A site made of loops poses a mixed chemical problem: exposed backbone groups need hydrogen-bond partners, while hydrophobic and charged side chains lie close together. Here a nanobody was modelled against such a site on a thioredoxin family protein from Actinomycetes.

Target sequence: MRVQLLVIEDCPNSAVASNRLEAAFKLLGIDGASVVHRVMKTSADVLGTEFAGSPTITVDGLDLFPSTPTEELTCRVYSTPLGLQGAPTVEQLAAAFTARGLRKR

Starting nanobody: QVQLQESGGGLVQAGGSLRLSCTTSGFTLNSIGISWFRQAPGEEREFVGEITFFNGGTRYADSVKGRFTISRDNAKNTFYLQMNSLKTEDTAVYYCARGKGNYYGSTKPSSYDPWGQGTQVTVSS

Modelled complex:
């Protein structure tokens, strides 16, 4: 399993997303999981990715929260049960990983 | 039915100030935010700035940073563009537009729908 966090410097919430990923791994009992951070600086950087605004979270190259990819270096909004936020909630992340069968045995 | 309407445009001398309003109607806004654009004759629409609803953040084009301020009223149905230290190059039709999709911070007009009809700002020397 490869988890990537695709971000741009001009958008907030990369740290929030990273912290929430870490918390979701702890909830699922996934120890030692690593997240590859990729900073997108040009439109060429997003080619061949599922980047859909910063932050985008991919697992094995597929967007954990499927959306329409974009070539623009822009910021992303997530719908959550608490309204619009700049990153998914810890609970949403945990549920998304569980739906993909990713948890500690 | 979503509608946006700009007002407050007019003629002002260089160095002066104007405040534009963008009034929204037709739904509860749960979109990402509102952006201001401007278009001078013969040019494409240029991003001026935005306010995002969920965090209250603002962003400005370099050409207006420090001179223009975007705000909203407490009722959340009216947004303002305060324009200070106006220059002749600020002359344009000013539009407000609602962000669409799951993005904010876009400077591309295609990321916005709907648009207001525009209000003319003319800055004389």
């Amino acid at each position: 399993m490869r988890v990537q966090l695709l971000v741009i410097e001009d958008c907030p919430n990369s740290a929030v997303a990273s912290n929430r990923l870490e918390a979701a791994f702890k909830l699922l009992g996934i120890d030692g999981a690593s997240v590859v951070h990729r900073v997108m600086k040009t439109s060429a950087d997003v080619l061949g990715t599922e980047f859909a605004g910063s932050p985008t979270i991919t697992v094995d190259g597929l967007d954990l929260f499927p959306s329409t990819p974009t070539e623009e270096l822009t910021c992303r909004v997530y719908s959550t049960p608490l309204g619009l936020q700049g990153a998914p909630t810890v609970e949403q992340l945990a549920a998304a990983f569980t739906a993909r069968g990713l948890r500690k045995r | 039915q979503v509608q946006l309407q700009e007002s407050g445009g007019g003629l002002v001398q260089a160095g002066g100030s104007l405040r534009l309003s963008c009034t929204t109607s037709g739904f509860t806004l749960n979109s990402i935010g509102i952006s201001w654009f401007r278009q001078a004759p013969g040019e494409e629409r240029e991003f001026v700035g935005e306010i995002t609803f969920f965090n209250g953040g603002t962003r400005y084009a370099d050409s207006v940073k420090g001179r223009f301020t975007i705000s909203r009223d407490n009722a959340k149905n009216t947004f303002y563009l305060q324009m200070n230290s106006l220059k002749t190059e600020d002359t344009a039709v000013y539009y407000c537009a609602r962000g669409k999709g799951n993005y904010y911070g876009s400077t591309k007009p295609s990321s916005y729908d709907p648009w207001g009809q525009g209000t003319q700002v003319t800055v004389s020397s």

All structures and effects on binding came from computational prediction, not from experiment. Residues are numbered sequentially along each chain, not by an antibody scheme.

Initially, the binder's CDR3 lay along the target loop from Thr68 to Val77, while CDR1 and CDR2 converged around target Val77. Each step mutated the parent, meaning the best design so far.

## Step 1: Y104L

Y104L seemed to diminish predicted affinity, and the parent was kept. In CDR3, Tyr104 had rested against target Pro12, Cys75, Arg76 and Val77, with hydrogen bonds to Asn13, Thr74 and Cys75. The leucine variant could not be placed reliably, perhaps because a smaller, branched side chain could not replace the broad ring.

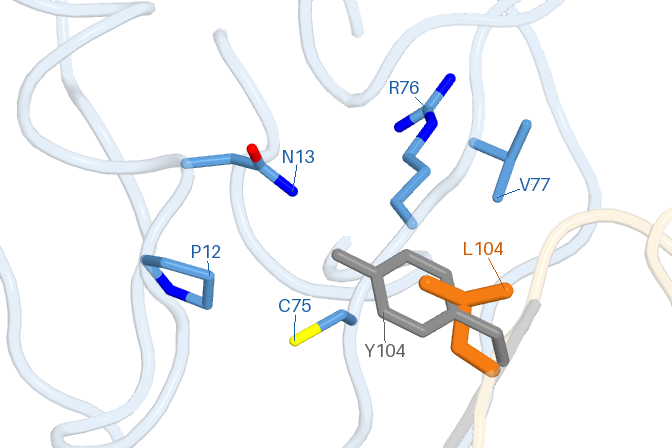
Y104L near target Pro12, Asn13 and Cys75 to Val77, with the old side chain gray, the new one orange and the target blue. The close-ups each come from a single predicted structure, whose polar contacts are dashed; a bond that most other predictions lack is treated as absent in the text.

## Step 2: R59K

Computationally, the binder carrying R59K bound more favorably than the parent and replaced it. Arg59 in CDR2 had only grazed target Cys75, and lysine found no consistent partner. Binder Tyr104 also lost contact with target Pro12, so the contacts did not explain the gain.

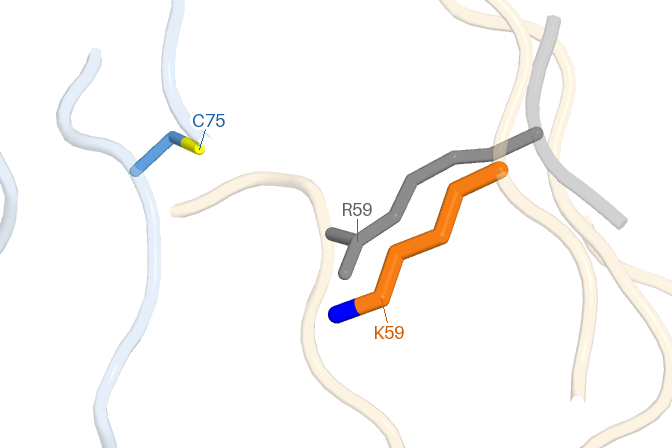
R59K beside target Cys75.

## Step 3: T107I+K108R

T107I+K108R was a probable large impairment and was dropped. In CDR3, Thr107 had made a backbone hydrogen bond with target Glu72, and Lys108 had leaned on the same glutamate. The variant gave no dependable binding geometry, and neither mutation could be blamed alone.

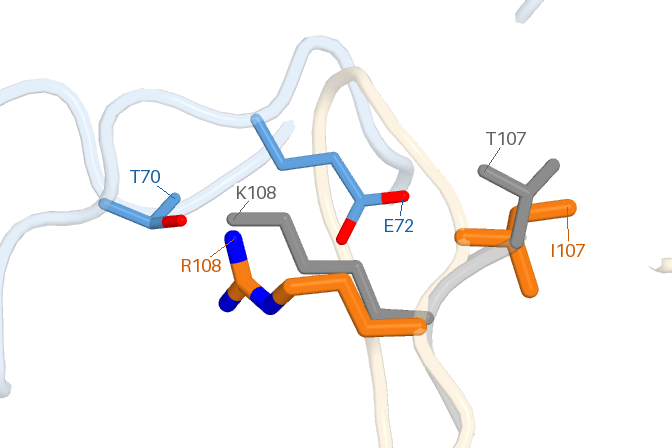
T107I+K108R, laid onto the parent's pose, near target Thr70 and Glu72.

## Step 4: N102L

N102L roughly retained the parent's predicted affinity and was not adopted. Leucine preserved this CDR3 position's backbone hydrogen bond with target Val77 and added packing there. Losses nearby may have offset that: binder Tyr103 left target Thr70, and binder Tyr104 lost its Thr74 hydrogen bond and Arg76 contact.

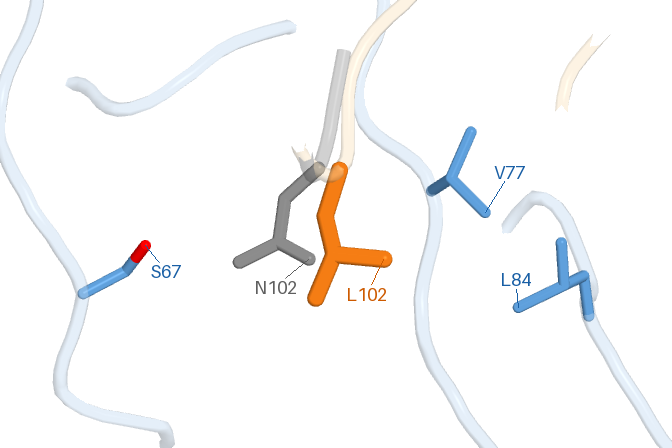
N102L with target Ser67, Val77 and Leu84.

## Step 5: F54L+N102F+S111D

With F54L+N102F+S111D, computed affinity fell sharply, so the parent stayed. Phe54 in CDR2 had covered target Val77, Leu84, Gln85 and Gly86, while in CDR3 Asn102 had bonded to Val77 and Ser111 had brushed Glu72. No convincing complex emerged. Reduced hydrophobic cover, crowding at 102 and repulsion between Asp111 and target Glu72 were all possible causes.

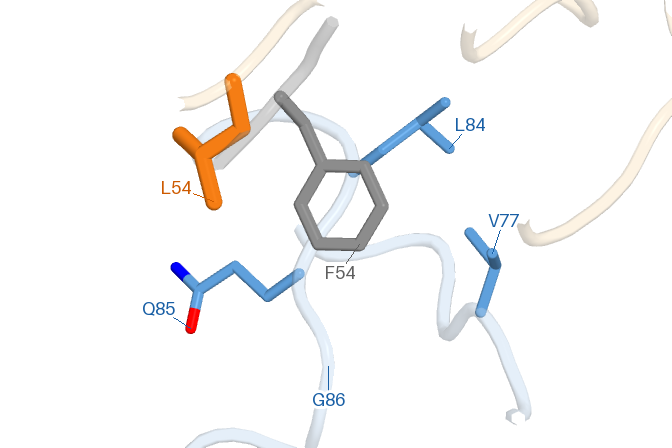
F54L, laid onto the parent's pose, with target Val77 and Leu84 to Gly86.

## Step 6: L29S+Y103F

L29S+Y103F seemed to enhance predicted affinity, and both mutations were carried forward. In CDR1, Ser29 lightly touched target Leu84, whereas leucine had made no lasting contact. In CDR3, Phe103 kept the ring's contacts with target Ala52, Gly53, Thr70 and Thr74 but gave up the hydrogen bond to the Thr68 backbone. Binder Tyr104 also lost its bond to target Asn13. Removing water from the Tyr103 hydroxyl may have cost more than its bond repaid, although this step did not separate the mutations.

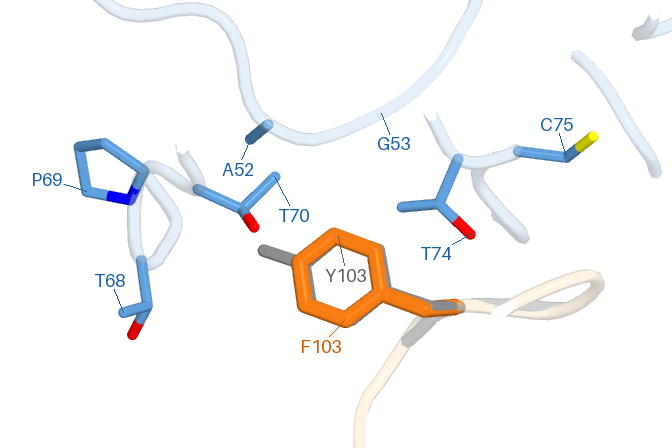
Y103F among target Ala52, Gly53, Thr68, Thr70 and Thr74.

## Step 7: F54L+F103Y

Computationally, the binder carrying F54L+F103Y bound far less favorably than the parent and was discarded. Leu54 still reached target Val77 and Leu84 but no longer Gln85 or Gly86, suggesting that it was too small for the patch. Tyr103 regained its bond to target Thr68, while binder Tyr104 lost contact with Arg76.

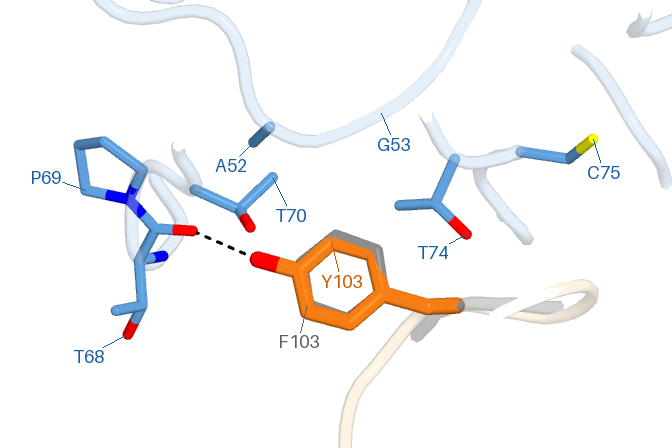
F103Y with target Ala52, Gly53, Thr68, Thr70 and Thr74.

## Step 8: Y104M+S106N

Y104M+S106N was a probable severe impairment, leaving the parent in place. Tyr104 had lain against target Cys75, Arg76 and Val77, and Ser106 in CDR3 had hydrogen-bonded to Glu72 and Thr74. The variant had no trustworthy placement. Either exchanging the ring for a flexible chain or enlarging the serine could have disturbed the fit.

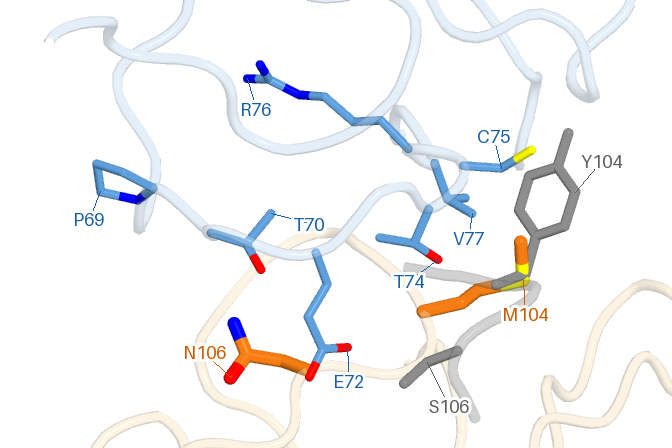
Y104M+S106N near target Glu72 and Thr74 to Val77.

## Step 9: T52F

Predicted affinity for T52F was diminished versus the parent, which was kept. Neither side chain at this CDR2 position held a contact with the target, but nearby binder Phe54 lost target Gly86. The added bulk may have nudged that ring aside.

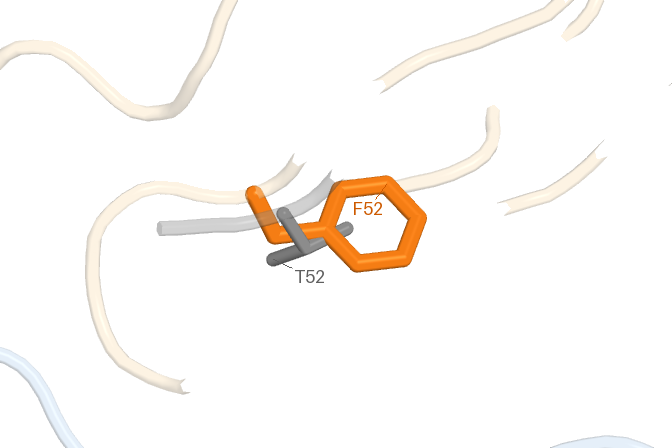
T52F, with no target residue close enough to draw.

## Step 10: N102D

With N102D, modelled affinity fell steeply, and the mutation was rejected. Asp102 kept the backbone bond to target Val77 and added a hydrogen bond to Ser67, while binder Tyr104 regained target Asn13. These contacts did not account for the loss. Since leucine had been tolerated here, the cost of partly burying a charge was a plausible cause.

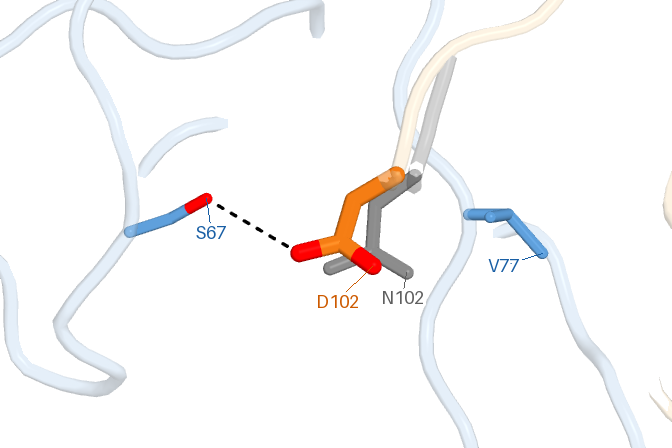
N102D beside target Ser67 and Val77.

## Step 11: I32W+S106G

I32W+S106G seemed to diminish predicted affinity greatly and was not kept. Ile32 in CDR1 had sat against target Val77, and Ser106 had bonded to Glu72 and Thr74. The variant's position on the target was uncertain. Tryptophan may have crowded the valine, or glycine may have loosened CDR3 while removing a hydrogen-bonding hydroxyl.

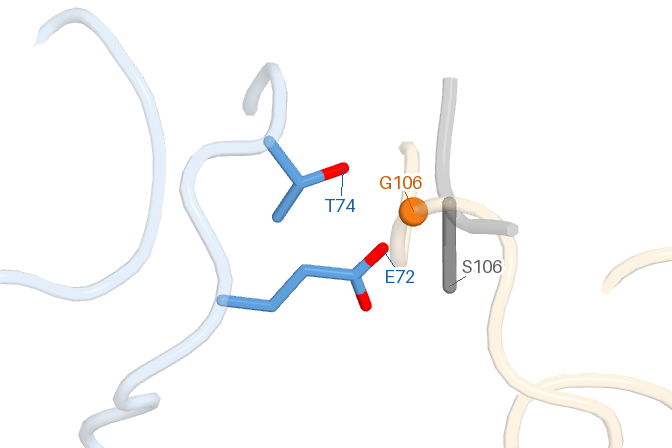
S106G, laid onto the parent's pose, with target Glu72 and Thr74.

## Step 12: T52F+F103Y

Computationally, the binder carrying T52F+F103Y bound much less favorably than the parent, which again stayed. Phe52 remained without a partner, while binder Tyr103 and Tyr104 recovered their bonds to target Thr68 and Asn13, respectively. T52F alone had done less harm, which suggested that the hydroxyl at 103 was a liability despite its hydrogen bond.

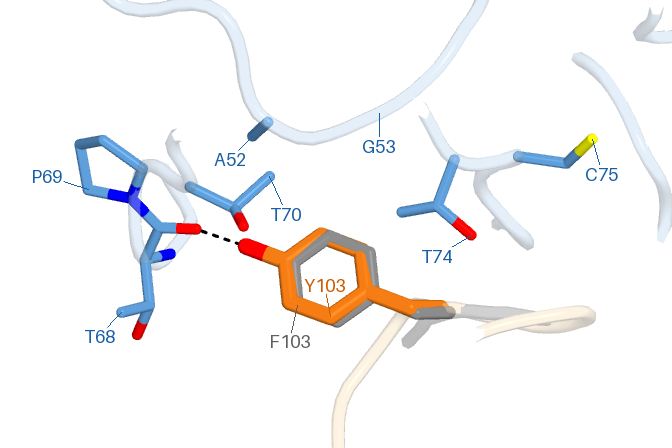
F103Y near target Ala52, Gly53, Thr68, Thr70 and Thr74.

## Step 13: K108W

K108W was a probable improvement and became the parent. Lys108 had contacted only target Glu72, whereas tryptophan spread across Glu71 as well. Its broad ring may have covered enough of the glutamates' carbon chains to outweigh losing both the positive charge and binder Tyr104's contact with target Val77.

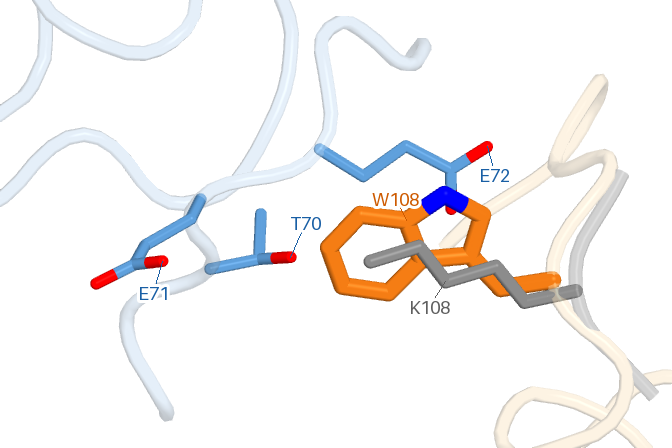
K108W with target Thr70, Glu71 and Glu72.

## Step 14: S29M

Expected affinity for S29M was lower than the parent's, so serine stayed. Methionine lost the light touch on target Leu84, although binder Tyr104 recovered target Asn13 and Val77. The contacts offered no clear explanation, but a small polar residue may have suited this part of CDR1 better.

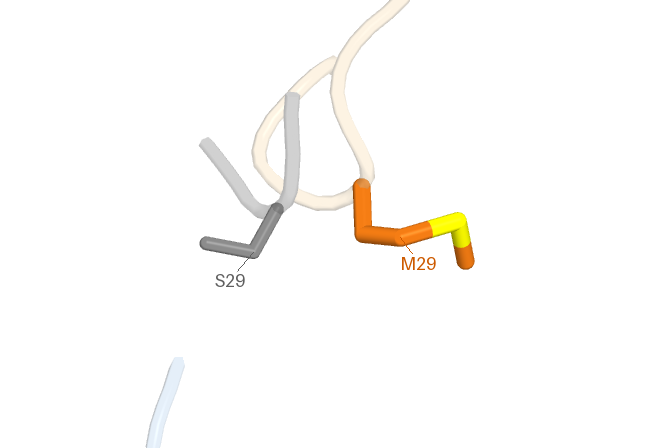
S29M, with no target residue near enough to show.

## Step 15: Y104W+W108K+S111N

With Y104W+W108K+S111N, predicted affinity rose, giving a new parent. Trp104 kept the backbone hydrogen bonds with target Thr74 and Cys75 and the packing on Cys75, and traded Arg76 for Pro12 and Val77. Binder Lys59 now settled against target Asp10, Cys11 and Cys75. The restored Lys108 contacted only Glu72, which Asn111 skimmed as serine had. The larger ring at 104 plausibly bridged the nonpolar surface better, but its contribution was not isolated.

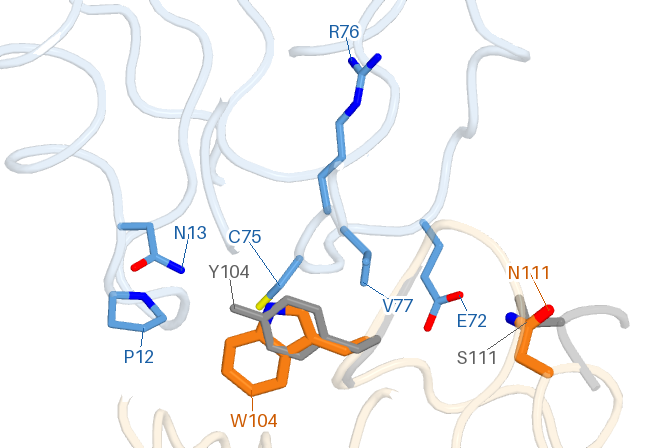
Y104W+S111N with target Pro12, Asn13, Glu72 and Cys75 to Val77.

## Step 16: F103Y+W104Y

F103Y+W104Y seemed to diminish computed affinity, and the parent was retained. Tyr103 bonded to target Thr68 again, and Tyr104 exchanged target Pro12 for Arg76. Binder Lys59 lost its contacts with Asp10, Cys11 and Cys75. This was consistent with a preference for rings without hydroxyls, though either mutation could have been responsible.

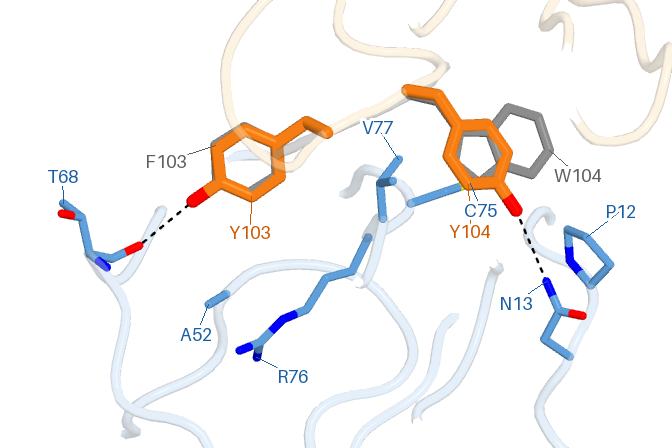
F103Y+W104Y with target Pro12, Ala52, Thr68 and Cys75 to Val77.

## The resulting design

The best design came from step 15. It carried L29S+R59K+Y103F+Y104W+S111N and was predicted to bind far better than the starting nanobody, with a confidently modelled interface.

Final sequence: QVQLQESGGGLVQAGGSLRLSCTTSGFTSNSIGISWFRQAPGEEREFVGEITFFNGGTKYADSVKGRFTISRDNAKNTFYLQMNSLKTEDTAVYYCARGKGNFWGSTKPSNYDPWGQGTQVTVSS

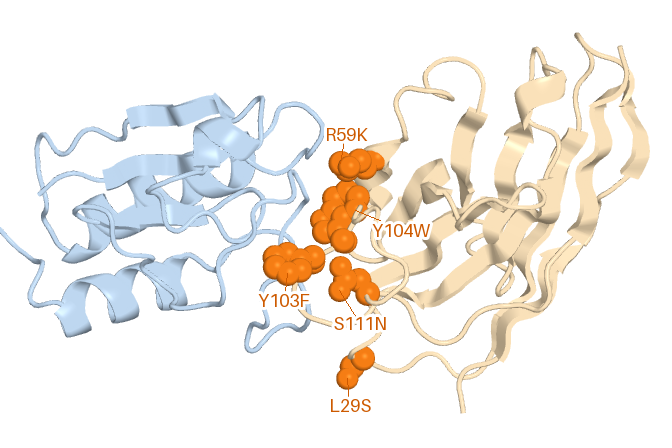
The final complex, with the target pale blue, the binder pale orange and side chains that differ from the start as orange spheres.

## What the predictions favored

CDR3 carried the interface, pairing its backbone at 102 and 104 with target Val77 and Cys75. The predictions favored an uncharged residue at binder 102, phenylalanine at 103 and a large aromatic at 104, with tryptophan in the best combination. Small polar Ser106 and Thr107 held target Glu72, and position 108 accepted lysine or tryptophan, the latter doing better in the direct comparison.

Outside CDR3, binder Ile32 and Phe54 supplied hydrophobic cover around target Val77. Serine was favored at 29 and lysine at 59. Framework Lys65 formed a salt bridge with target Asp10, although binder Asp62 placed a like charge nearby.

The changes to avoid were aliphatic replacements for the rings at 54 and 104, a negative charge at 102, bulk at 52 and disruption of 106 and 107, though several were tested only in combination. An extra hydrogen bond was not by itself a sign of better predicted binding.